# Tuning a nanobody against a Streptomyces acyl carrier protein

The target is an acyl carrier protein from Streptomyces: MASSRERLVVLLVEVFEVDEQEIVPEASLGELGIDSLGALELHANIYRRWRLALEQNDAGTEMTVGEVCRRMDVAAGQMVRP

The starting binder is a nanobody of 125 residues: QVQLVESGGGSVQAGGSLRLSCAASGKTFNLDIFGWFRQAPGKEREGVAALNRNDGSTYYADSVKGRFTVSLDNAKNTVYLQMNSLKPEDTALYYCAADIPADYLSLAEEDYEYWGQGTQVTVSA

In silico complex, binder last:
């Protein structure tokens, strides 16, 4: 199975057209050129493809790649039951 | 930077067979999901078949199950749709589509990021 980091990188590159070299854990979504609407779309894309429902917060575009990955891991852990 | 080009369309009598090809080129490393769609004149585009490159799973619309087979040649980056026992209602413009990794196969067109321009299939009675 691909890791949360691997999944997120592919999504950011292919769907959000982010330069792969800019995708580091410390980079915020805003620094990657993703505005508030894009951040909502990112969360929707993560749910649509992997059924990972991330906690949303007011930090939207200031959320880092690392934090998105962490929330994806938490959501995936909650799905492991079956 | 991804291009999908369909070929193999044409005219055939009912009961005949055709094989469609979809050549993927460009930055294709991240493409895991491939689908075939079709659109008949005056109708909405509908999903026909889908394939996951990673695990080889497939999924088909009920209207084509048992008649159509989707397959992939990884070496050629080419997806095929083998269409047997063709019927006049299979007449349509057929599109190849692709998407990045996902946990399930979909026949919904909004779930696919990349699209080809289509190849015509005409089945005469």
């Amino acid at each position: 199975m691909a890791s949360s980091r691997e999944r997120l990188v592919v999504l950011l590159v292919e769907v959000f057209e982010v330069d792969e070299q800019e995708i580091v854990p410390e980079a915020s979504l805003g620094e990657l050129g993703i505005d508030s609407l894009g951040a909502l779309e990112l969360h929707a894309n993560i749910y649509r493809r992997w059924r990972l429902a991330l906690e949303q917060n007011d930090a939207g575009t200031e959320m880092t790649v690392g934090e998105v990955c962490r929330r994806m891991d938490v959501a995936a852990g909650q799905m492991v039951r079956p | 930077q991804v291009q999908l080009v369909e070929s193999g369309g044409g005219s055939v009598q009912a009961g005949g067979s055709l094989r469609l090809s979809c050549a993927a080129s460009g930055k294709t490393f991240n493409l895991d999901i491939f689908g075939w769609f079709r659109q008949a004149p005056g109708k909405e585009r509908e999903g026909v078949a889908a394939l996951n490159r990673n695990d080889g799973s497939t999924y088909y619309a009920d209207s084509v199950k048992g008649r159509f087979t989707v397959s992939l040649d990884n070496a050629k980056n080419t997806v095929y749709l083998q269409m047997n026992s063709l019927k006049p209602e299979d007449t349509a413009l057929y599109y190849c589509a692709a998407d990045i990794p996902a946990d399930y196969l979909s026949l919904a067109e909004e779930d696919y990021e990349y699209w080809g321009q289509g190849t015509q299939v005409t089945v005469s009675a």

The site includes target residues Arg7, Val10, Glu14, Val15, Arg48, Arg49 and Trp50, all in helices, and Arg51 in a loop. The starting nanobody meets this mix of charged and nonpolar groups mainly through its CDR3 loop, with a contribution from CDR1. Numbering is sequential along each chain.

All structures and binding outcomes here come from computation, and none has been measured. Each variant is compared with the parent, the best design up to that point.

## 1. Positions 101 and 111

Changing Pro101 to Ser and Asp111 to Gly in CDR3 is predicted to weaken binding greatly. In the parent, Pro101 only grazes the target, while Asp111 forms a salt bridge with target Arg48. Glycine cannot supply that charge, a plausible cost, but the variant has no reliable binding geometry to inspect. The starting design remains the parent.

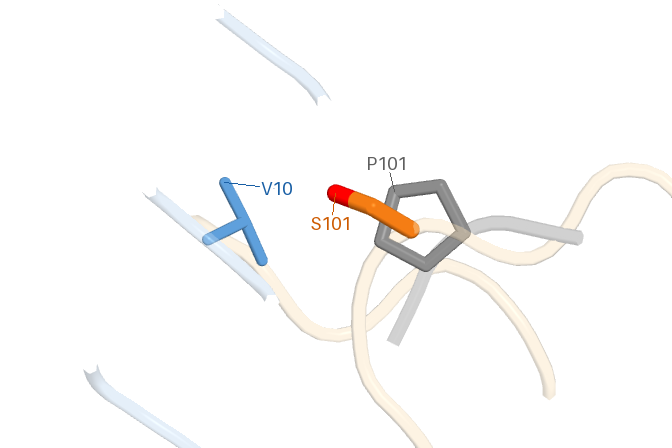
Pro101 to Ser near target Val10, with the variant laid onto the parent's pose; in close-ups the old side chain is gray, the new one orange and target residues blue. In every panel, a dashed line is a polar contact in that particular model; the description keeps to bonds found in a majority of the models.

## 2. Position 104

Tyr104 to Val, in CDR3, is expected to leave affinity about the same. Both side chains rest against target Arg51, which suggests that this contact needs neither the ring nor the hydroxyl here. The parent keeps its tyrosine.

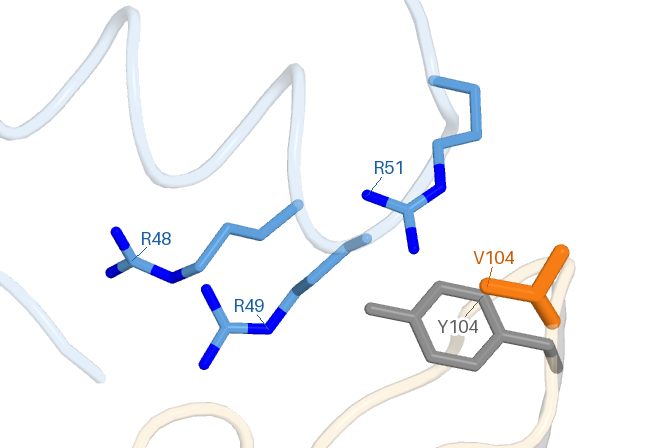
Tyr104 to Val, with target Arg48, Arg49 and Arg51.

## 3. Positions 30, 99 and 111

With Asn30 to Lys in CDR1, plus Asp99 to Ser and Asp111 to Glu in CDR3, the nanobody is predicted to bind more weakly. The changes replace a hydrogen-bond partner of target Glu14, remove a charge paired with target Arg49 and lengthen the one paired with target Arg48. The variant's placement is too uncertain to show which matters, and it is dropped.

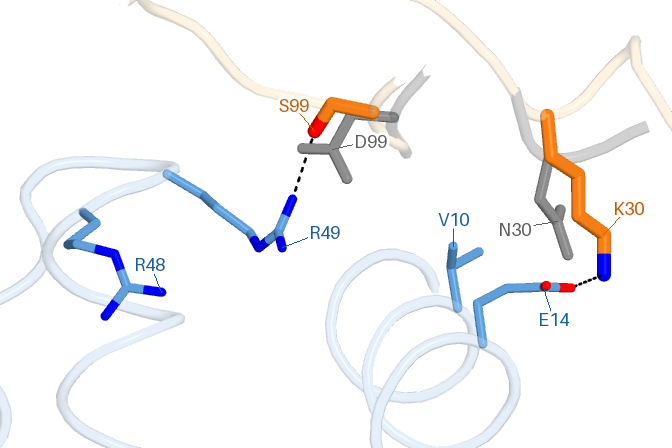
Asn30 to Lys and Asp99 to Ser, with target Val10, Glu14, Arg48 and Arg49.

## 4. Positions 99, 101 and 102

Three CDR3 changes, Asp99 to Ile, Pro101 to Val and Ala102 to Ser, are together predicted to strengthen binding. Val101 packs against target Val10 and Trp50, and its backbone hydrogen-bonds to Trp50. Unlike proline, valine has a backbone NH to offer. Ser102 and the backbone of binder Ile100 add hydrogen bonds to target Arg49.

Ile99 gives up the salt bridge to target Arg49, but binder Glu113 takes it over. The new contacts apparently outweigh the losses, which include Ile100's packing on target Val10 and Leu11. This variant becomes the parent.

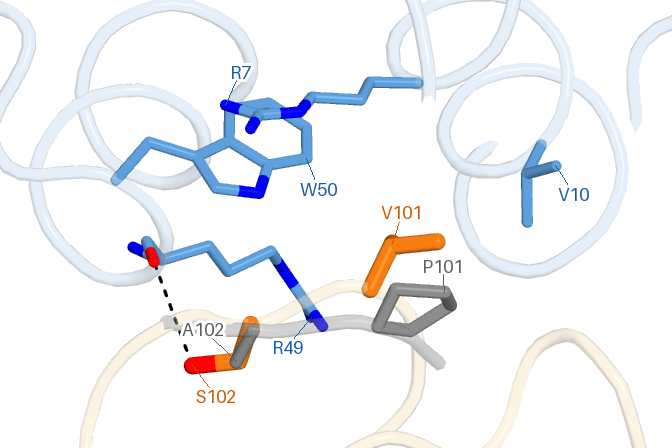
Pro101 to Val and Ala102 to Ser, with target Val10, Arg49 and Trp50.

## 5. Positions 30, 108 and 113

Asn30 to Tyr, combined with Ala108 to Glu and Glu113 to Asp in CDR3, is expected to enhance affinity. The changed residues do little to explain why: Tyr30 still lies against target Val10, Asp113 still pairs with target Arg49, and position 108 has no lasting contact. The gain may be indirect, since salt bridges appear from binder Lys27 to target Glu14 and from binder Asp103 to target Arg7. All three changes are carried forward.

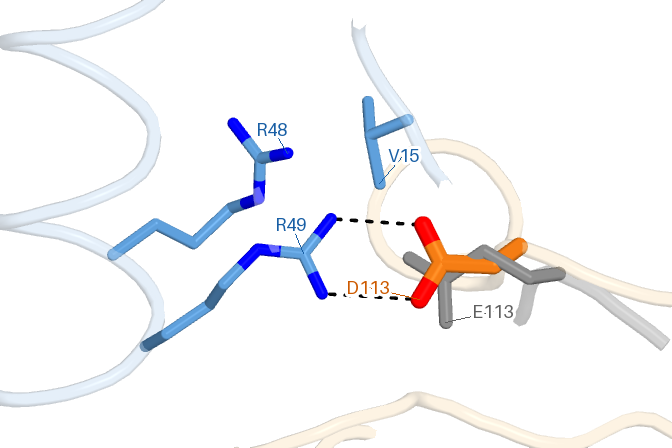
Glu113 to Asp, with target Val15, Arg48 and Arg49.

## 6. Positions 101, 102 and 104

Val101 to Met, Ser102 to Leu and Tyr104 to Arg are predicted to destabilize the complex severely. Met101 keeps valine's contacts, but Leu102 loses serine's hydrogen bond to the backbone of target Arg49, and binder Asp103 loses its bonds to target Arg7 and Arg49. Arg104 reaches the backbone of target Arg48 but puts a positive charge near target Arg51. Lost bonds and repulsion probably both contribute. The parent is unchanged.

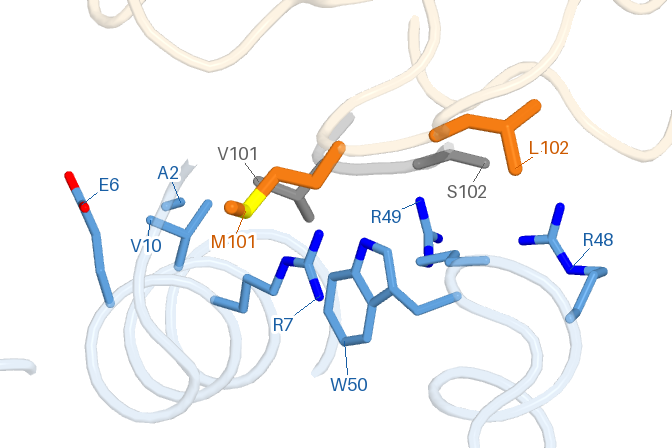
Val101 to Met and Ser102 to Leu, with target Arg7, Val10, Arg49 and Trp50.

## 7. Positions 102 and 110

A variant with Ser102 to Trp and Glu110 to Trp, both in CDR3, is predicted to bind much more weakly. Trp102 lies against target Arg48 and Arg49 without serine's hydrogen bond, and binder Tyr104 loses its packing on target Arg49 and Trp50. Position 110 only brushes target Arg48 either way. Bulk at 102 may disturb the loop's fit, and neither change is kept.

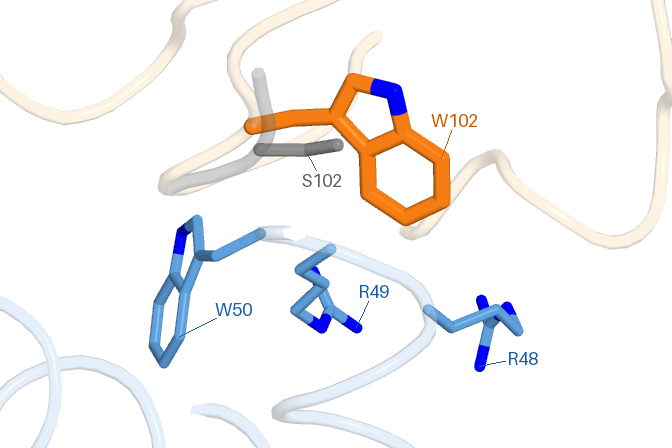
Ser102 to Trp, with target Arg48, Arg49 and Trp50.

## 8. Positions 30, 101 and 110

Tyr30 to Arg, Val101 to Tyr and Glu110 to Trp are expected to reduce affinity sharply. The contacts do not account for this: Arg30 stays on target Val10, Trp110 remains marginal, and Tyr101 even adds contacts with target Glu6 and Arg7. One possibility is that extra positive charge and the loss of an acid suit an arginine-rich site poorly. The variant is discarded.

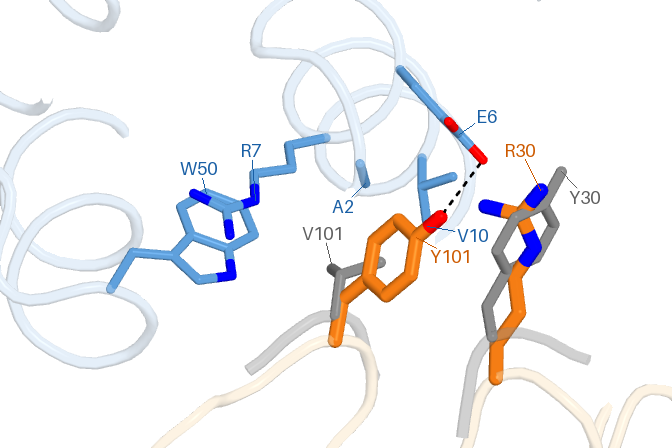
Val101 to Tyr and Tyr30 to Arg, with target Glu6, Arg7, Val10 and Trp50.

## 9. Positions 100, 102 and 104

Changing Ile100 to Phe, Ser102 to Ala and Tyr104 to Ala is predicted to impair binding severely, and no dependable pose emerges. The parent's Ile100 sits against target Glu14 and Val15, where a ring may fit badly. The alanines also remove the hydroxyl at 102 and most of the side chain that covered target Arg49, Trp50 and Arg51. The parent stays.

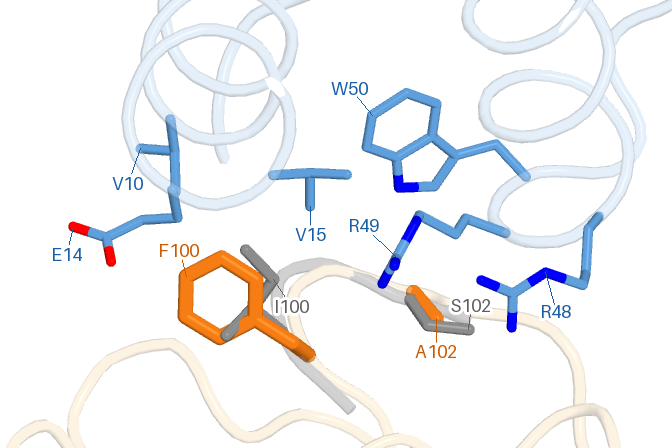
Ile100 to Phe and Ser102 to Ala, with target Glu14, Val15 and Arg49.

## 10. Positions 99, 101 and 102

Ile99 to Asp, Val101 to Asp and Ser102 to Ala are predicted to weaken binding greatly. Two of these restore starting residues, while Asp101 brings a charge to the position that packed on target Val10 and Trp50. Burying a carboxylate there would probably be costly, though the modelled complex is too uncertain to confirm this. None is retained.

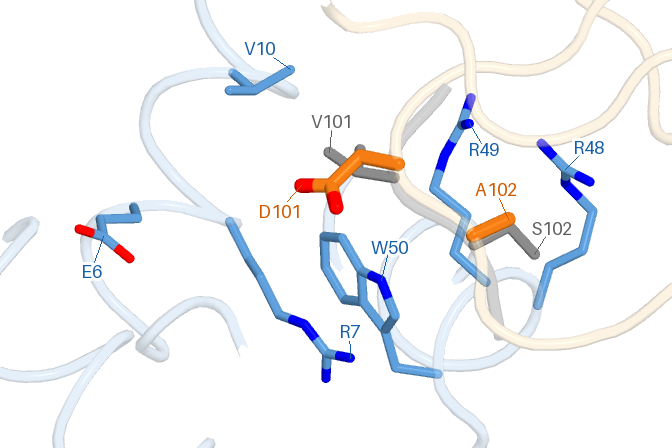
Val101 to Asp and Ser102 to Ala, with target Val10, Arg49 and Trp50.

## 11. Positions 30, 101 and 103

A large drop in affinity is expected from Tyr30 to Leu, Val101 to Met and Asp103 to Gln. Leu30 stays on target Val10, and Met101 again extends to target Arg7. Gln103 keeps the backbone hydrogen bond with target Arg49 and touches Trp50, but loses the salt bridge to target Arg7. That uncompensated loss may matter, as may methionine's greater flexibility. The parent is kept.

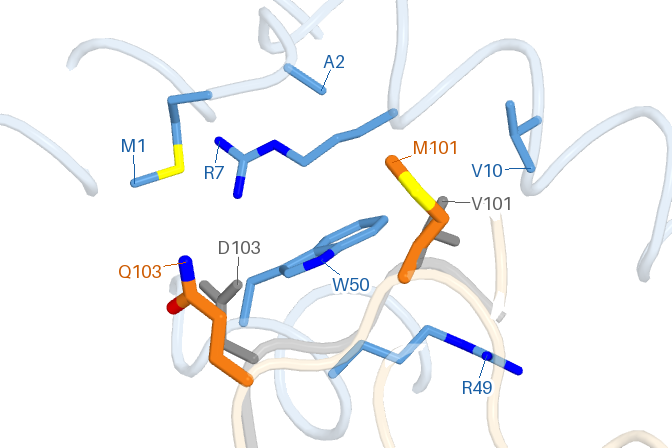
Val101 to Met and Asp103 to Gln, with target Arg7, Val10, Arg49 and Trp50.

## 12. Positions 27, 99 and 100

With Lys27 to Leu in CDR1, Ile99 to Thr and Ile100 to Thr, the nanobody is predicted to bind far more weakly and has no well-defined placement. Leucine cannot form lysine's salt bridge with target Glu14, and Thr100 offers less nonpolar surface to target Glu14 and Val15. Weakening two contacts with the same glutamate could explain the result. The variant is set aside.

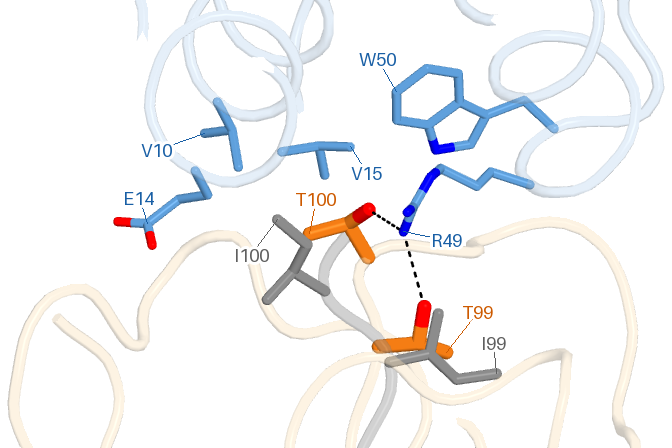
Ile100 to Thr and Ile99 to Thr, with target Glu14, Val15 and Arg49.

## 13. Position 103

On its own, Asp103 to Trp is predicted to improve binding. The salt bridge with target Arg7 disappears, but the indole packs against target Arg7 and Trp50, and the backbone hydrogen bond with target Arg49 survives. Binder Val101 also comes to touch Arg7. A broad ring can lie along an arginine side chain, which seems to be worth more here than pairing with its charge. The new parent carries Trp103.

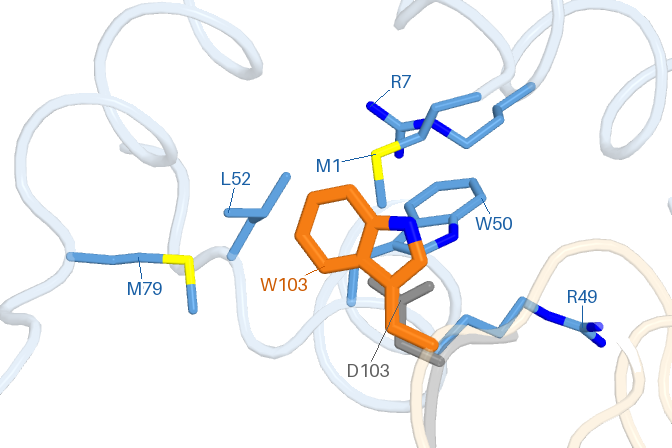
Asp103 to Trp, with target Arg7, Arg49, Trp50 and Met79.

## 14. Positions 30 and 31

Tyr30 to Thr and Leu31 to Ile, both in CDR1, are predicted to stabilize the complex. Thr30 keeps the contact with target Val10 but gives up those tyrosine had by now made with target Glu6. Position 31 has no persistent contact before or after.

Target Glu14 gains packing from binder Lys27 and a hydrogen bond from the backbone of framework residue Gln1, while losing one from binder Tyr114. The pair may let CDR1 settle closer to that glutamate. Both changes pass into the parent.

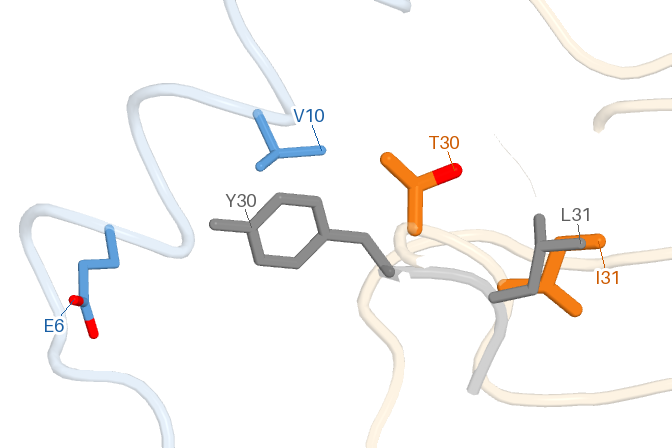
Tyr30 to Thr and Leu31 to Ile, with target Glu6 and Val10.

## 15. Positions 101 and 113

Val101 to Ile with Asp113 to Tyr is expected to reduce affinity greatly. Isoleucine adds just one carbon beside target Val10 and Trp50, whereas tyrosine removes the charge paired with target Arg49. The latter seems the likelier cause, but without a trustworthy pose, crowding at 101 cannot be excluded. The parent stands.

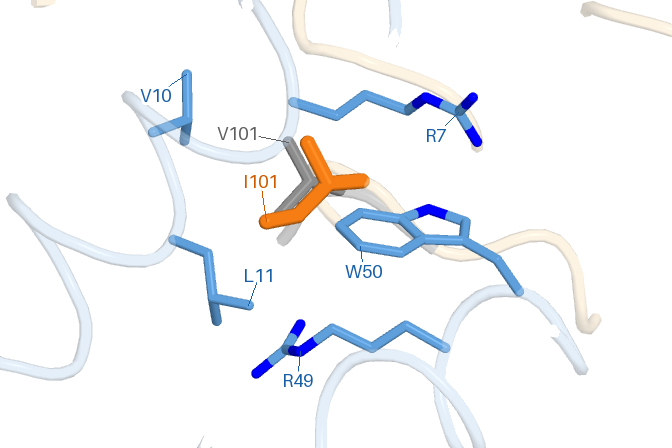
Val101 to Ile, with target Val10, Arg49 and Trp50.

## 16. Positions 99, 100 and 102

Ile99 to Leu, Ile100 to Tyr and Ser102 to Tyr are predicted to destabilize the complex markedly, leaving its geometry unresolved. In the parent, position 99 hardly meets the target, but 100 and 102 both hydrogen-bond to target Arg49. Two large rings may keep this stretch from approaching closely enough. The changes are not adopted.

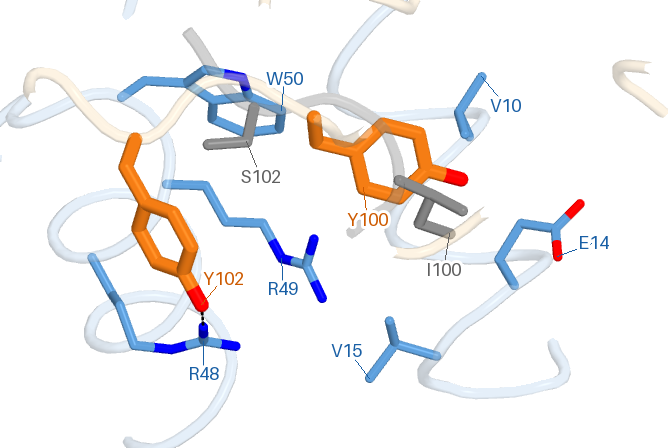
Ile100 to Tyr and Ser102 to Tyr, with target Glu14, Val15, Arg48 and Arg49.

## 17. Positions 100, 103 and 104

The combination of Ile100 to Val, Trp103 to Leu and Tyr104 to Gln is predicted to weaken binding. The backbone hydrogen bonds to target Arg49 persist, but Val100 shifts from target Glu14 to Val10. Leu103 no longer reaches target Arg7 or Met79, and Gln104 keeps target Arg51 but loses Trp50. Reduced packing is the likely cost, and the parent is retained.

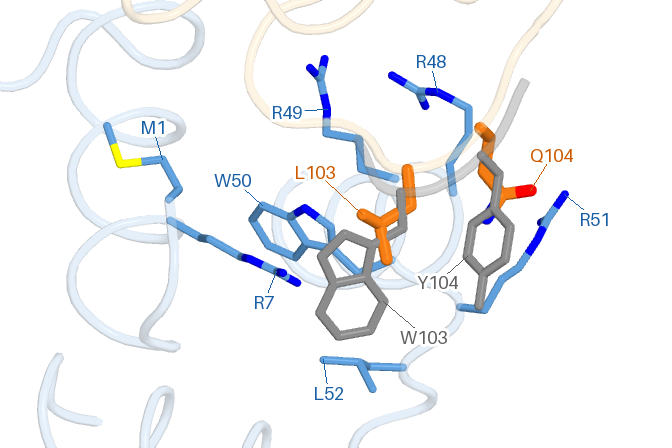
Trp103 to Leu and Tyr104 to Gln, with target Arg7, Trp50 and Arg51.

## The resulting design

The best design overall is variant 14, which has a confidently modelled interface and is predicted to bind much more tightly than the starting nanobody.

Its sequence is: QVQLVESGGGSVQAGGSLRLSCAASGKTFTIDIFGWFRQAPGKEREGVAALNRNDGSTYYADSVKGRFTVSLDNAKNTVYLQMNSLKPEDTALYYCAAIIVSWYLSLEEEDYDYWGQGTQVTVSA

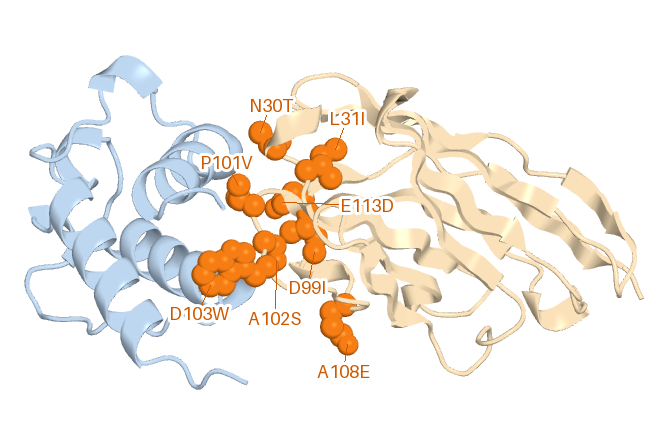
The final complex, with the target pale blue, the binder pale orange and side chains that differ from the start as orange spheres.

## What this target wants

The predictions favor a CDR3 whose residues 100 to 103 hydrogen-bond to target Arg49 and Trp50, largely through backbone atoms. The preferred side chains are Ile100 against target Glu14, a compact nonpolar Val101 on target Val10 and Trp50, a small hydroxyl-bearing Ser102, and a broad Trp103 across target Arg7, Trp50 and Met79. Tyr104 covers target Trp50 and Arg51, although valine was tolerated in the starting design.

Around this core, the predictions favor complementary charges: binder Asp111 with target Arg48, Asp113 with target Arg49, and Lys27 with target Glu14. A small Thr30 suffices against target Val10.

They disfavor rings at 100, bulk at 102, larger or polar side chains at 101, positive charge near target Arg51, and removal of those salt bridges. Only Trp103 showed a predicted gain in isolation, so the other preferences are inferences from changes made together.